Side-chain requirements of a minibinder against a fungal lysozyme

The starting design was a 75-residue minibinder of three helices, modelled against a lysozyme from a fungus of uncertain classification. Its third helix lay along the target and supplied most of the interface, with the other two contributing at either side. Every structure and binding outcome described here was computed rather than measured.

Target sequence: MSTHANGSAKKEDSGDCCRAVNREGLDLIARWEGFVASPAPDPIGLPTVGYGHLCQQENCAEVKYEFPLTKATALQLLNDDIPKYAICLAKHLNDDVRLNDNQWAALVSWVYNVGCDNAKTSTLVKRLNGGADPNTVAKQELPKWNKAGGKVWQGLVNRRADEVRLFTTVPSKQ

Starting binder sequence: MSEEEKDRRIFERYMKKLSSEMRRFLKTGSKAKIAKAFVRLYERYEKKFEELAEKYEDQLERFFLRYLTRYFLEK

Folding the sequences together gives this model.
Amino acid sequence: MSTHANGSAKKEDSGDCCRAVNREGLDLIARWEGFVASPAPDPIGLPTVGYGHLCQQENCAEVKYEFPLTKATALQLLNDDIPKYAICLAKHLNDDVRLNDNQWAALVSWVYNVGCDNAKTSTLVKRLNGGADPNTVAKQELPKWNKAGGKVWQGLVNRRADEVRLFTTVPSKQ
Amino acid sequence: MSEEEKDRRIFERYMKKLSSEMRRFLKTGSKAKIAKAFVRLYERYEKKFEELAEKYEDQLERFFLRYLTRYFLEK
Repeated sequence: MSTHANGSAKKEDSGDCCRAVNREGLDLIARWEGFVASPAPDPIGLPTVGYGHLCQQENCAEVKYEFPLTKATALQLLNDDIPKYAICLAKHLNDDVRLNDNQWAALVSWVYNVGCDNAKTSTLVKRLNGGADPNTVAKQELPKWNKAGGKVWQGLVNRRADEVRLFTTVPSKQ
Repeated sequence: MSEEEKDRRIFERYMKKLSSEMRRFLKTGSKAKIAKAFVRLYERYEKKFEELAEKYEDQLERFFLRYLTRYFLEK
């Protein structure tokens, strides 16, 4: 019985039919987003809680876990949020783009950080769809995403490097 | 009171003041203008946080990146 075949990047319109992000990917996202246990005062009025969950309602009323979050319930919240970004990635990758579980997780982490609009128009996605070698594309394209506000941020540089490392690491059970 | 508790209180005071300043910039111009103002604000507070502890410097960077990526992820 094999559960390690490279998965299709097929689009899923149902909330129940998304390719999961493995634990290595969840841990990577959690590390870089940081843990926030409860809503705090926020200059925009829509704070972030858990591991990068951008609240949609006042006092994060949409969150189904009790505050303060634990790291465990924050990880559950992260896993609840991931399908939106995984669907974006799957929708904009051609069906013949085959990625292993680590490659998938690394790209979902990238989409989670930069957003669907940036990801879907990226040279990274164009090159994958053009049949370029996935590892080569990741090594060359992910590091370009290191700026915000016209400034290179060391935190973004480091996060992209971790995403390349995950992307280029063969899953242990493949 | 421990040095750790004193540092935490200083950090919280800075974060409250920082949030107030950010809110004022959100009432101004374009996304590009707001993003540049946030970068300048980060640079001003970076020195203050350097004097506290490494973990607070990391928290400052993460805080700014969260808002900066939020403003540049929209159409």

Two target loops received most of the contacts. Binder residues M22, R23, L26, Y67 and Y71 gathered around target D42, P43 and I44, while binder Y42, E61, F64, L65 and L68 surrounded target W153. Each variant was built on, and compared with, the best design up to that point, called the parent sequence.

Put simply, M22→V + V39→W made the predicted binding much weaker. Binder M22 had rested on target P43, and V39 on target G149 and K151, but the variant could not be placed reliably. Tryptophan may have crowded the target loop, or valine may have fallen short of the proline; the two effects could not be separated.

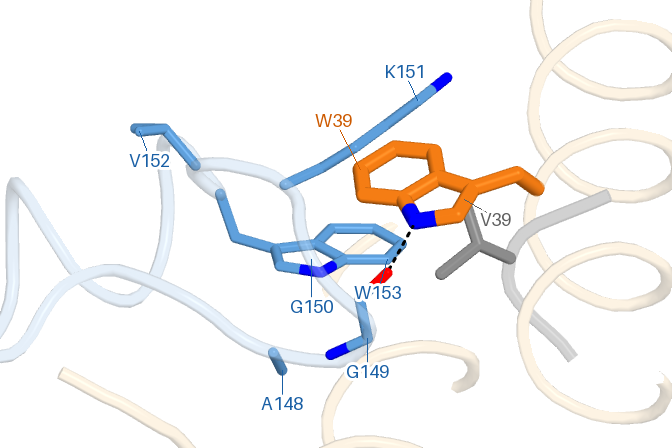
Binder V39→W beside target residues A148 to W153, with the old side chain in gray, the new one in orange and target residues in blue. Only one of the repeated predictions is pictured each time, with dashes for its possible hydrogen bonds; the text counts only contacts that most of the models share.

Bearing F64→H + L68→I, the binder was predicted to bind less strongly. Binder I68 kept the contact with target W153 and added A148, but H64 made no lasting contact, and binder E61 also stopped leaning on W153. Replacing phenylalanine with a smaller, more polar ring plausibly loosened the enclosure of the tryptophan, although isoleucine may have shared the blame.

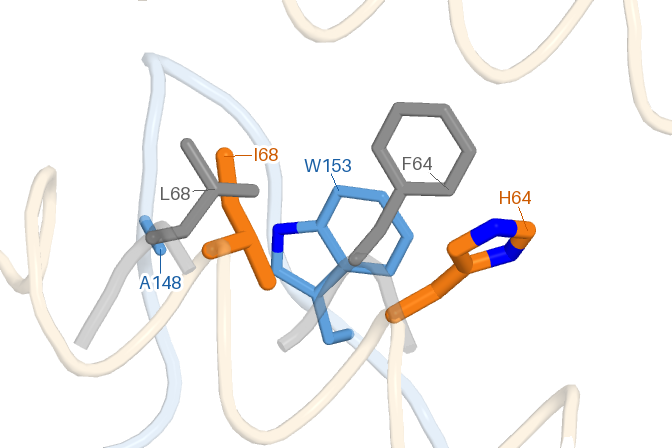
Binder F64→H + L68→I with target A148 and W153.

Following R23→L + L68→Y, the binder was expected to bind far more weakly. Binder R23 had touched target P43, and L68 target W153, whereas the variant gave no trustworthy arrangement. A rigid tyrosine ring may have been too bulky beside the tryptophan, but the loss of the arginine could also have mattered.

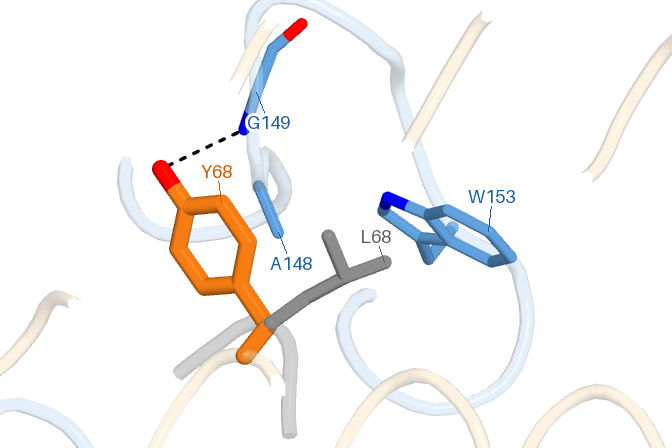
Binder L68→Y with target A148, G149 and W153.

The pair L26→V + K75→E made the binder stick more tightly in the model, and this variant became the parent sequence. Binder V26 retained the contact with target I44, which binder F38 now joined. Whereas K75 had held no steady contact, E75 lay against target W145. These additions may have outweighed the repulsion expected between E75 and nearby target E141, though neither mutation could be credited alone.

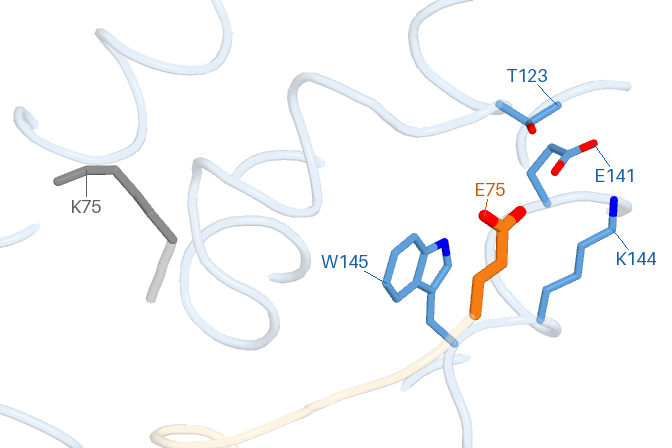
Binder K75→E with target T123, E141, K144 and W145, the old binder superimposed on the new pose.

With E43→K + F72→T, the binder was computed to bind much less strongly. Binder E43 had only grazed target K151, and K43 now lay against it, bringing two positive side chains together. Binder T72 formed a hydrogen bond to the backbone of target G149, where phenylalanine had brushed the loop. Charge repulsion or lost aromatic bulk may have cost more than that bond returned.

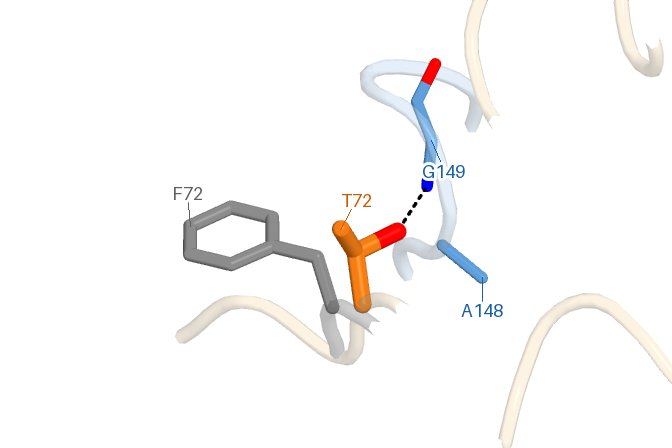
Binder F72→T with target A148 and G149.

Following V26→Y + E74→L, predicted binding was about as strong as before, and the parent sequence was retained. Binder Y26 met target I44 just as valine had. Binder L74 lost the hydrogen bonds that E74 had made to the backbone of target K147 and G150, but binder E75 was also no longer close to the like charge of target E141. Gains and losses may have cancelled.

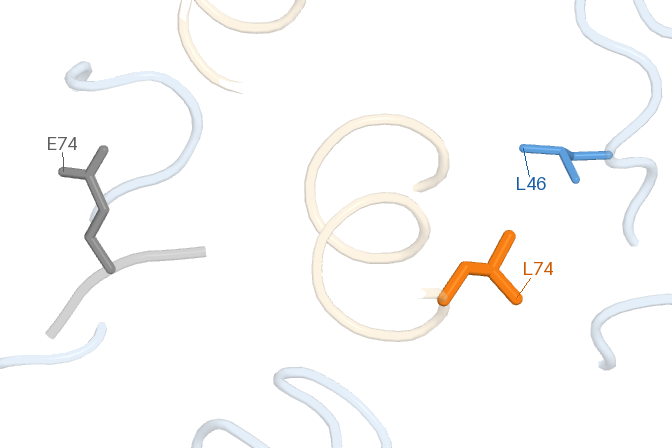
Binder E74→L with target L46, the old binder superimposed on the new pose.

On its own, V39→M loosened the binder's predicted hold. The methionine kept target K151 and exchanged G149 for W153, while binder Y42 lost its contact with K151. Together with the earlier tryptophan variant, this suggested that a compact side chain suited position 39, perhaps because larger ones disturbed their neighbours.

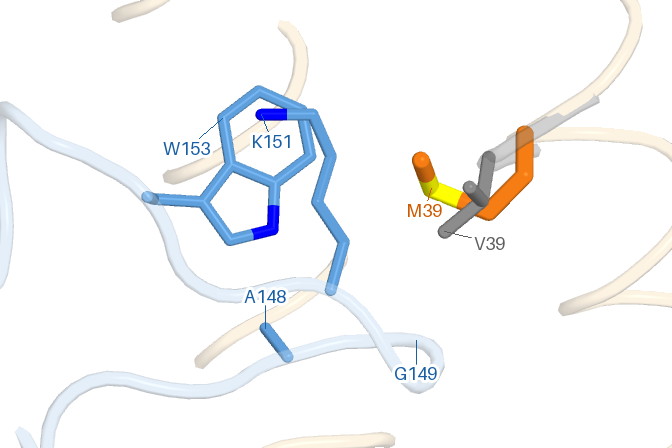
Binder V39→M with target A148, G149, K151 and W153.

Carrying F38→E + Y67→F, the binder was predicted to bind far less strongly, and no dependable pose emerged. Binder F38 had covered target I44, a nonpolar partner poorly suited to glutamate. Phenylalanine at binder position 67 kept the ring but lacked the hydroxyl that had bonded to target D42. Either change could have undermined the hold on this loop.

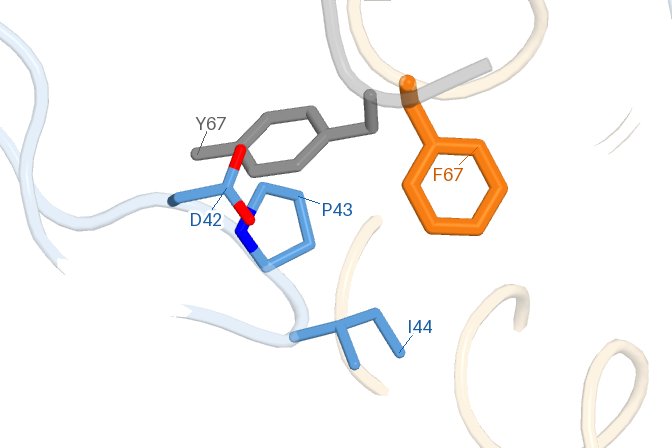
Binder Y67→F with target D42, P43 and I44.

After T69→N + E74→W, the modelled binding was weaker. Binder position 69 still only skimmed target N113, while W74 lost the glutamate's hydrogen bonds and binder L73 came away from target V114 and W145. Because the leucine variant had lost the same bonds without a net penalty, the disturbance of L73 was the likelier explanation, whichever mutation caused it.

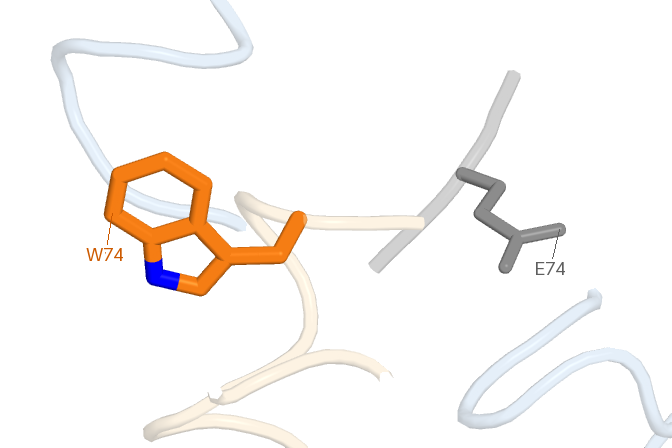
Binder E74→W, the old binder superimposed on the new pose, with no target residue near enough to draw.

Put simply, E61→F made the binder stick far less tightly in the prediction. Binder E61 had lain against target W153 while hydrogen bonding to the backbone of Q154 and G155. A carboxylate can accept bonds from exposed amides at the start of a helix, which phenylalanine cannot do. Loss of this anchor was a reasonable inference, although the variant's placement was too uncertain to inspect.

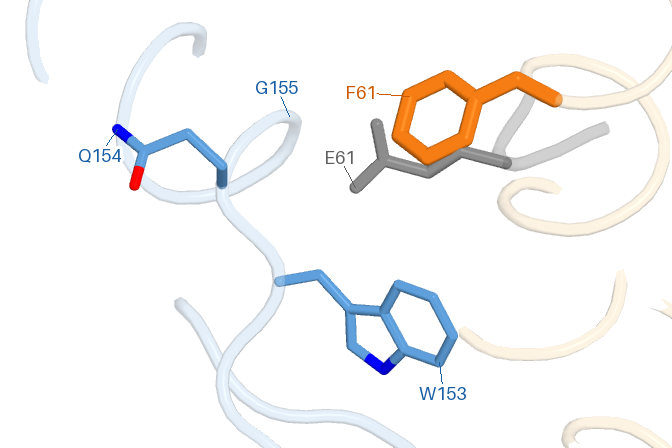
Binder E61→F with target W153, Q154 and G155.

Bearing L68→M, the binder was predicted to bind more strongly, and the mutation entered the parent sequence. Binder M68 kept target W153 and also reached A148. Isoleucine had touched both in a weaker double variant, so the benefit may have depended on how the flexible, unbranched methionine fitted. Elsewhere, binder V26 gained target P43, binder R70 bonded to the backbone of target L46, and binder Y67 left target I44 and moved its hydrogen bond from D42 to the backbone of P41.

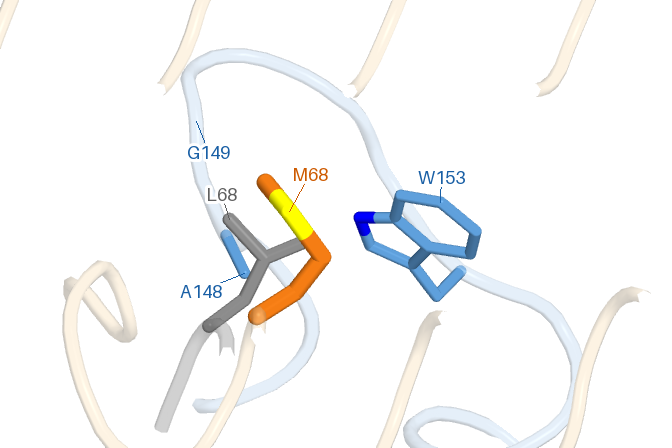
Binder L68→M with target A148, G149 and W153.

The mutation Y71→L weakened the computed binding. Binder Y71 had rested against target D42 and I44 and formed hydrogen bonds to D42 and the backbone of G45, whereas leucine found no stable partner. The site appeared to need the reach and polar tip of tyrosine, beyond simple hydrophobicity.

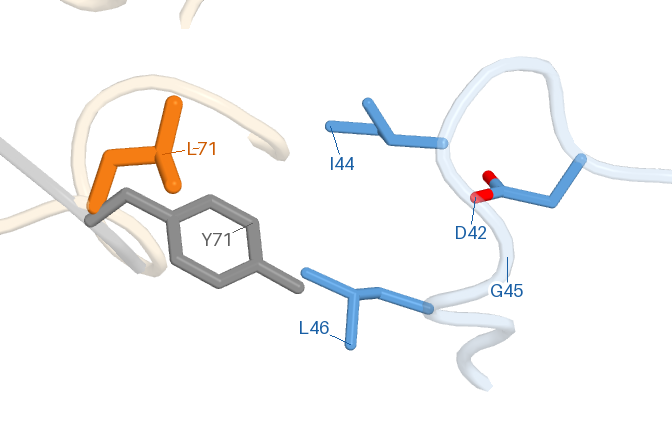
Binder Y71→L with target D42, I44, G45 and L46.

With K33→A + L73→M, the binder was expected to bind with roughly unchanged strength, and neither mutation was kept. Binder position 33 had no consistent target contact before or after, and M73 occupied the same patch as leucine, formed by target V114, W145 and L156. This was consistent with one nonpolar side chain standing in for another.

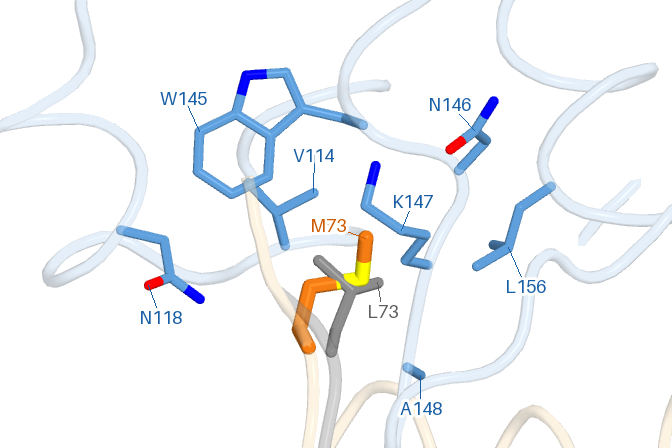
Binder L73→M with target V114, N118, W145 to A148, and L156.

Following R70→A, the binder was predicted to bind far more weakly. Binder R70 had formed a salt bridge with target D42, bonded to the backbone of L46 and lain along L54, and alanine did none of these. Across the interface, binder M68 also lost target W153, suggesting that the long, positively charged side chain helped to seat the whole helix.

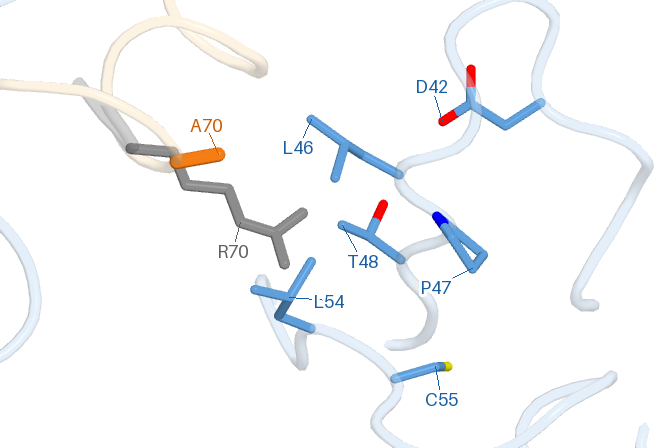
Binder R70→A with target D42, L46, P47, T48, L54 and C55.

Together, G29→L + L73→M made the binder stick more tightly in the model, and both were carried forward. Binder M73 again met target V114, W145 and L156, while position 29 made no regular contact as either glycine or leucine. Binder F38 lost target I44, and binder F72 lost target A148, so the contacts did not explain the gain. Leucine may have stiffened the binder loop at position 29, but it was never tested alone.

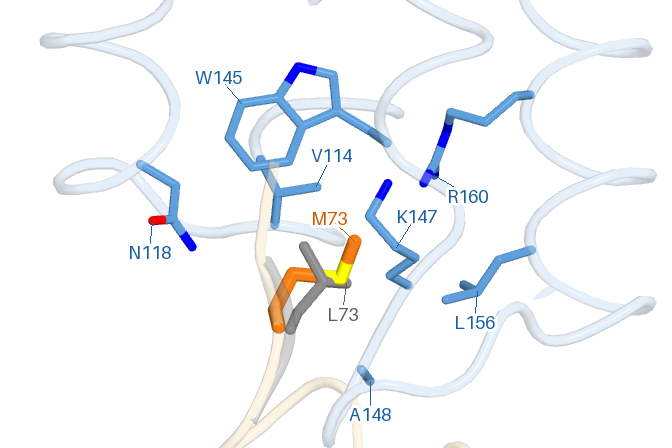
Binder L73→M with target V114, N118, W145, K147, A148, L156 and R160.

This variant was the best overall. It carried L26→V + G29→L + L68→M + L73→M + K75→E, had a confidently modelled interface, and was predicted to bind far better than the starting design.

Final binder sequence: MSEEEKDRRIFERYMKKLSSEMRRFVKTLSKAKIAKAFVRLYERYEKKFEELAEKYEDQLERFFLRYMTRYFMEE

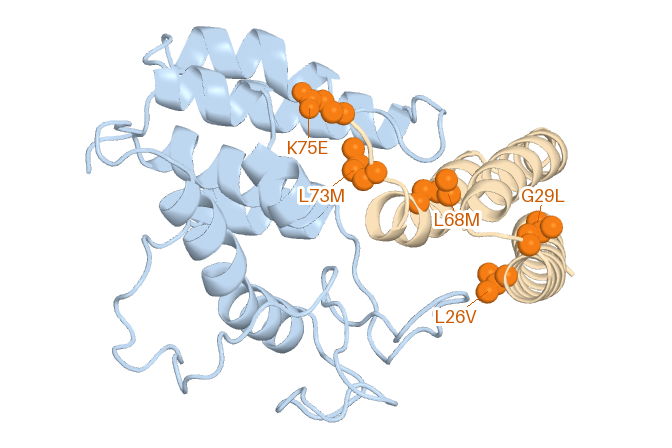
The whole final complex, with the target in pale blue, the binder in pale orange and side chains that differ from the start as orange spheres.

Taken together, the predictions favored a third helix that held both target loops. At the loop containing target D42, they favored long side chains able to form hydrogen bonds: arginine at binder position 70, tyrosine at 71 and, less certainly, tyrosine at 67. Nonpolar binder residues at 22, 26 and 38 covered the adjoining target P43 and I44. Around target W153, they favored glutamate at binder position 61 to engage the backbone, methionine at 68 and a compact valine at 39, with binder Y42, F64 and L65 completing the enclosure. Leucine or methionine at binder position 73 suited the nonpolar patch around target W145.

The clearest changes to avoid, according to the predictions, were nonpolar replacements at binder positions 61, 70 and 71 and a larger side chain at 39. Paired mutations also cast doubt on an acid at binder position 38, histidine at 64, tyrosine at 68, and a positive charge at 43 facing target K151.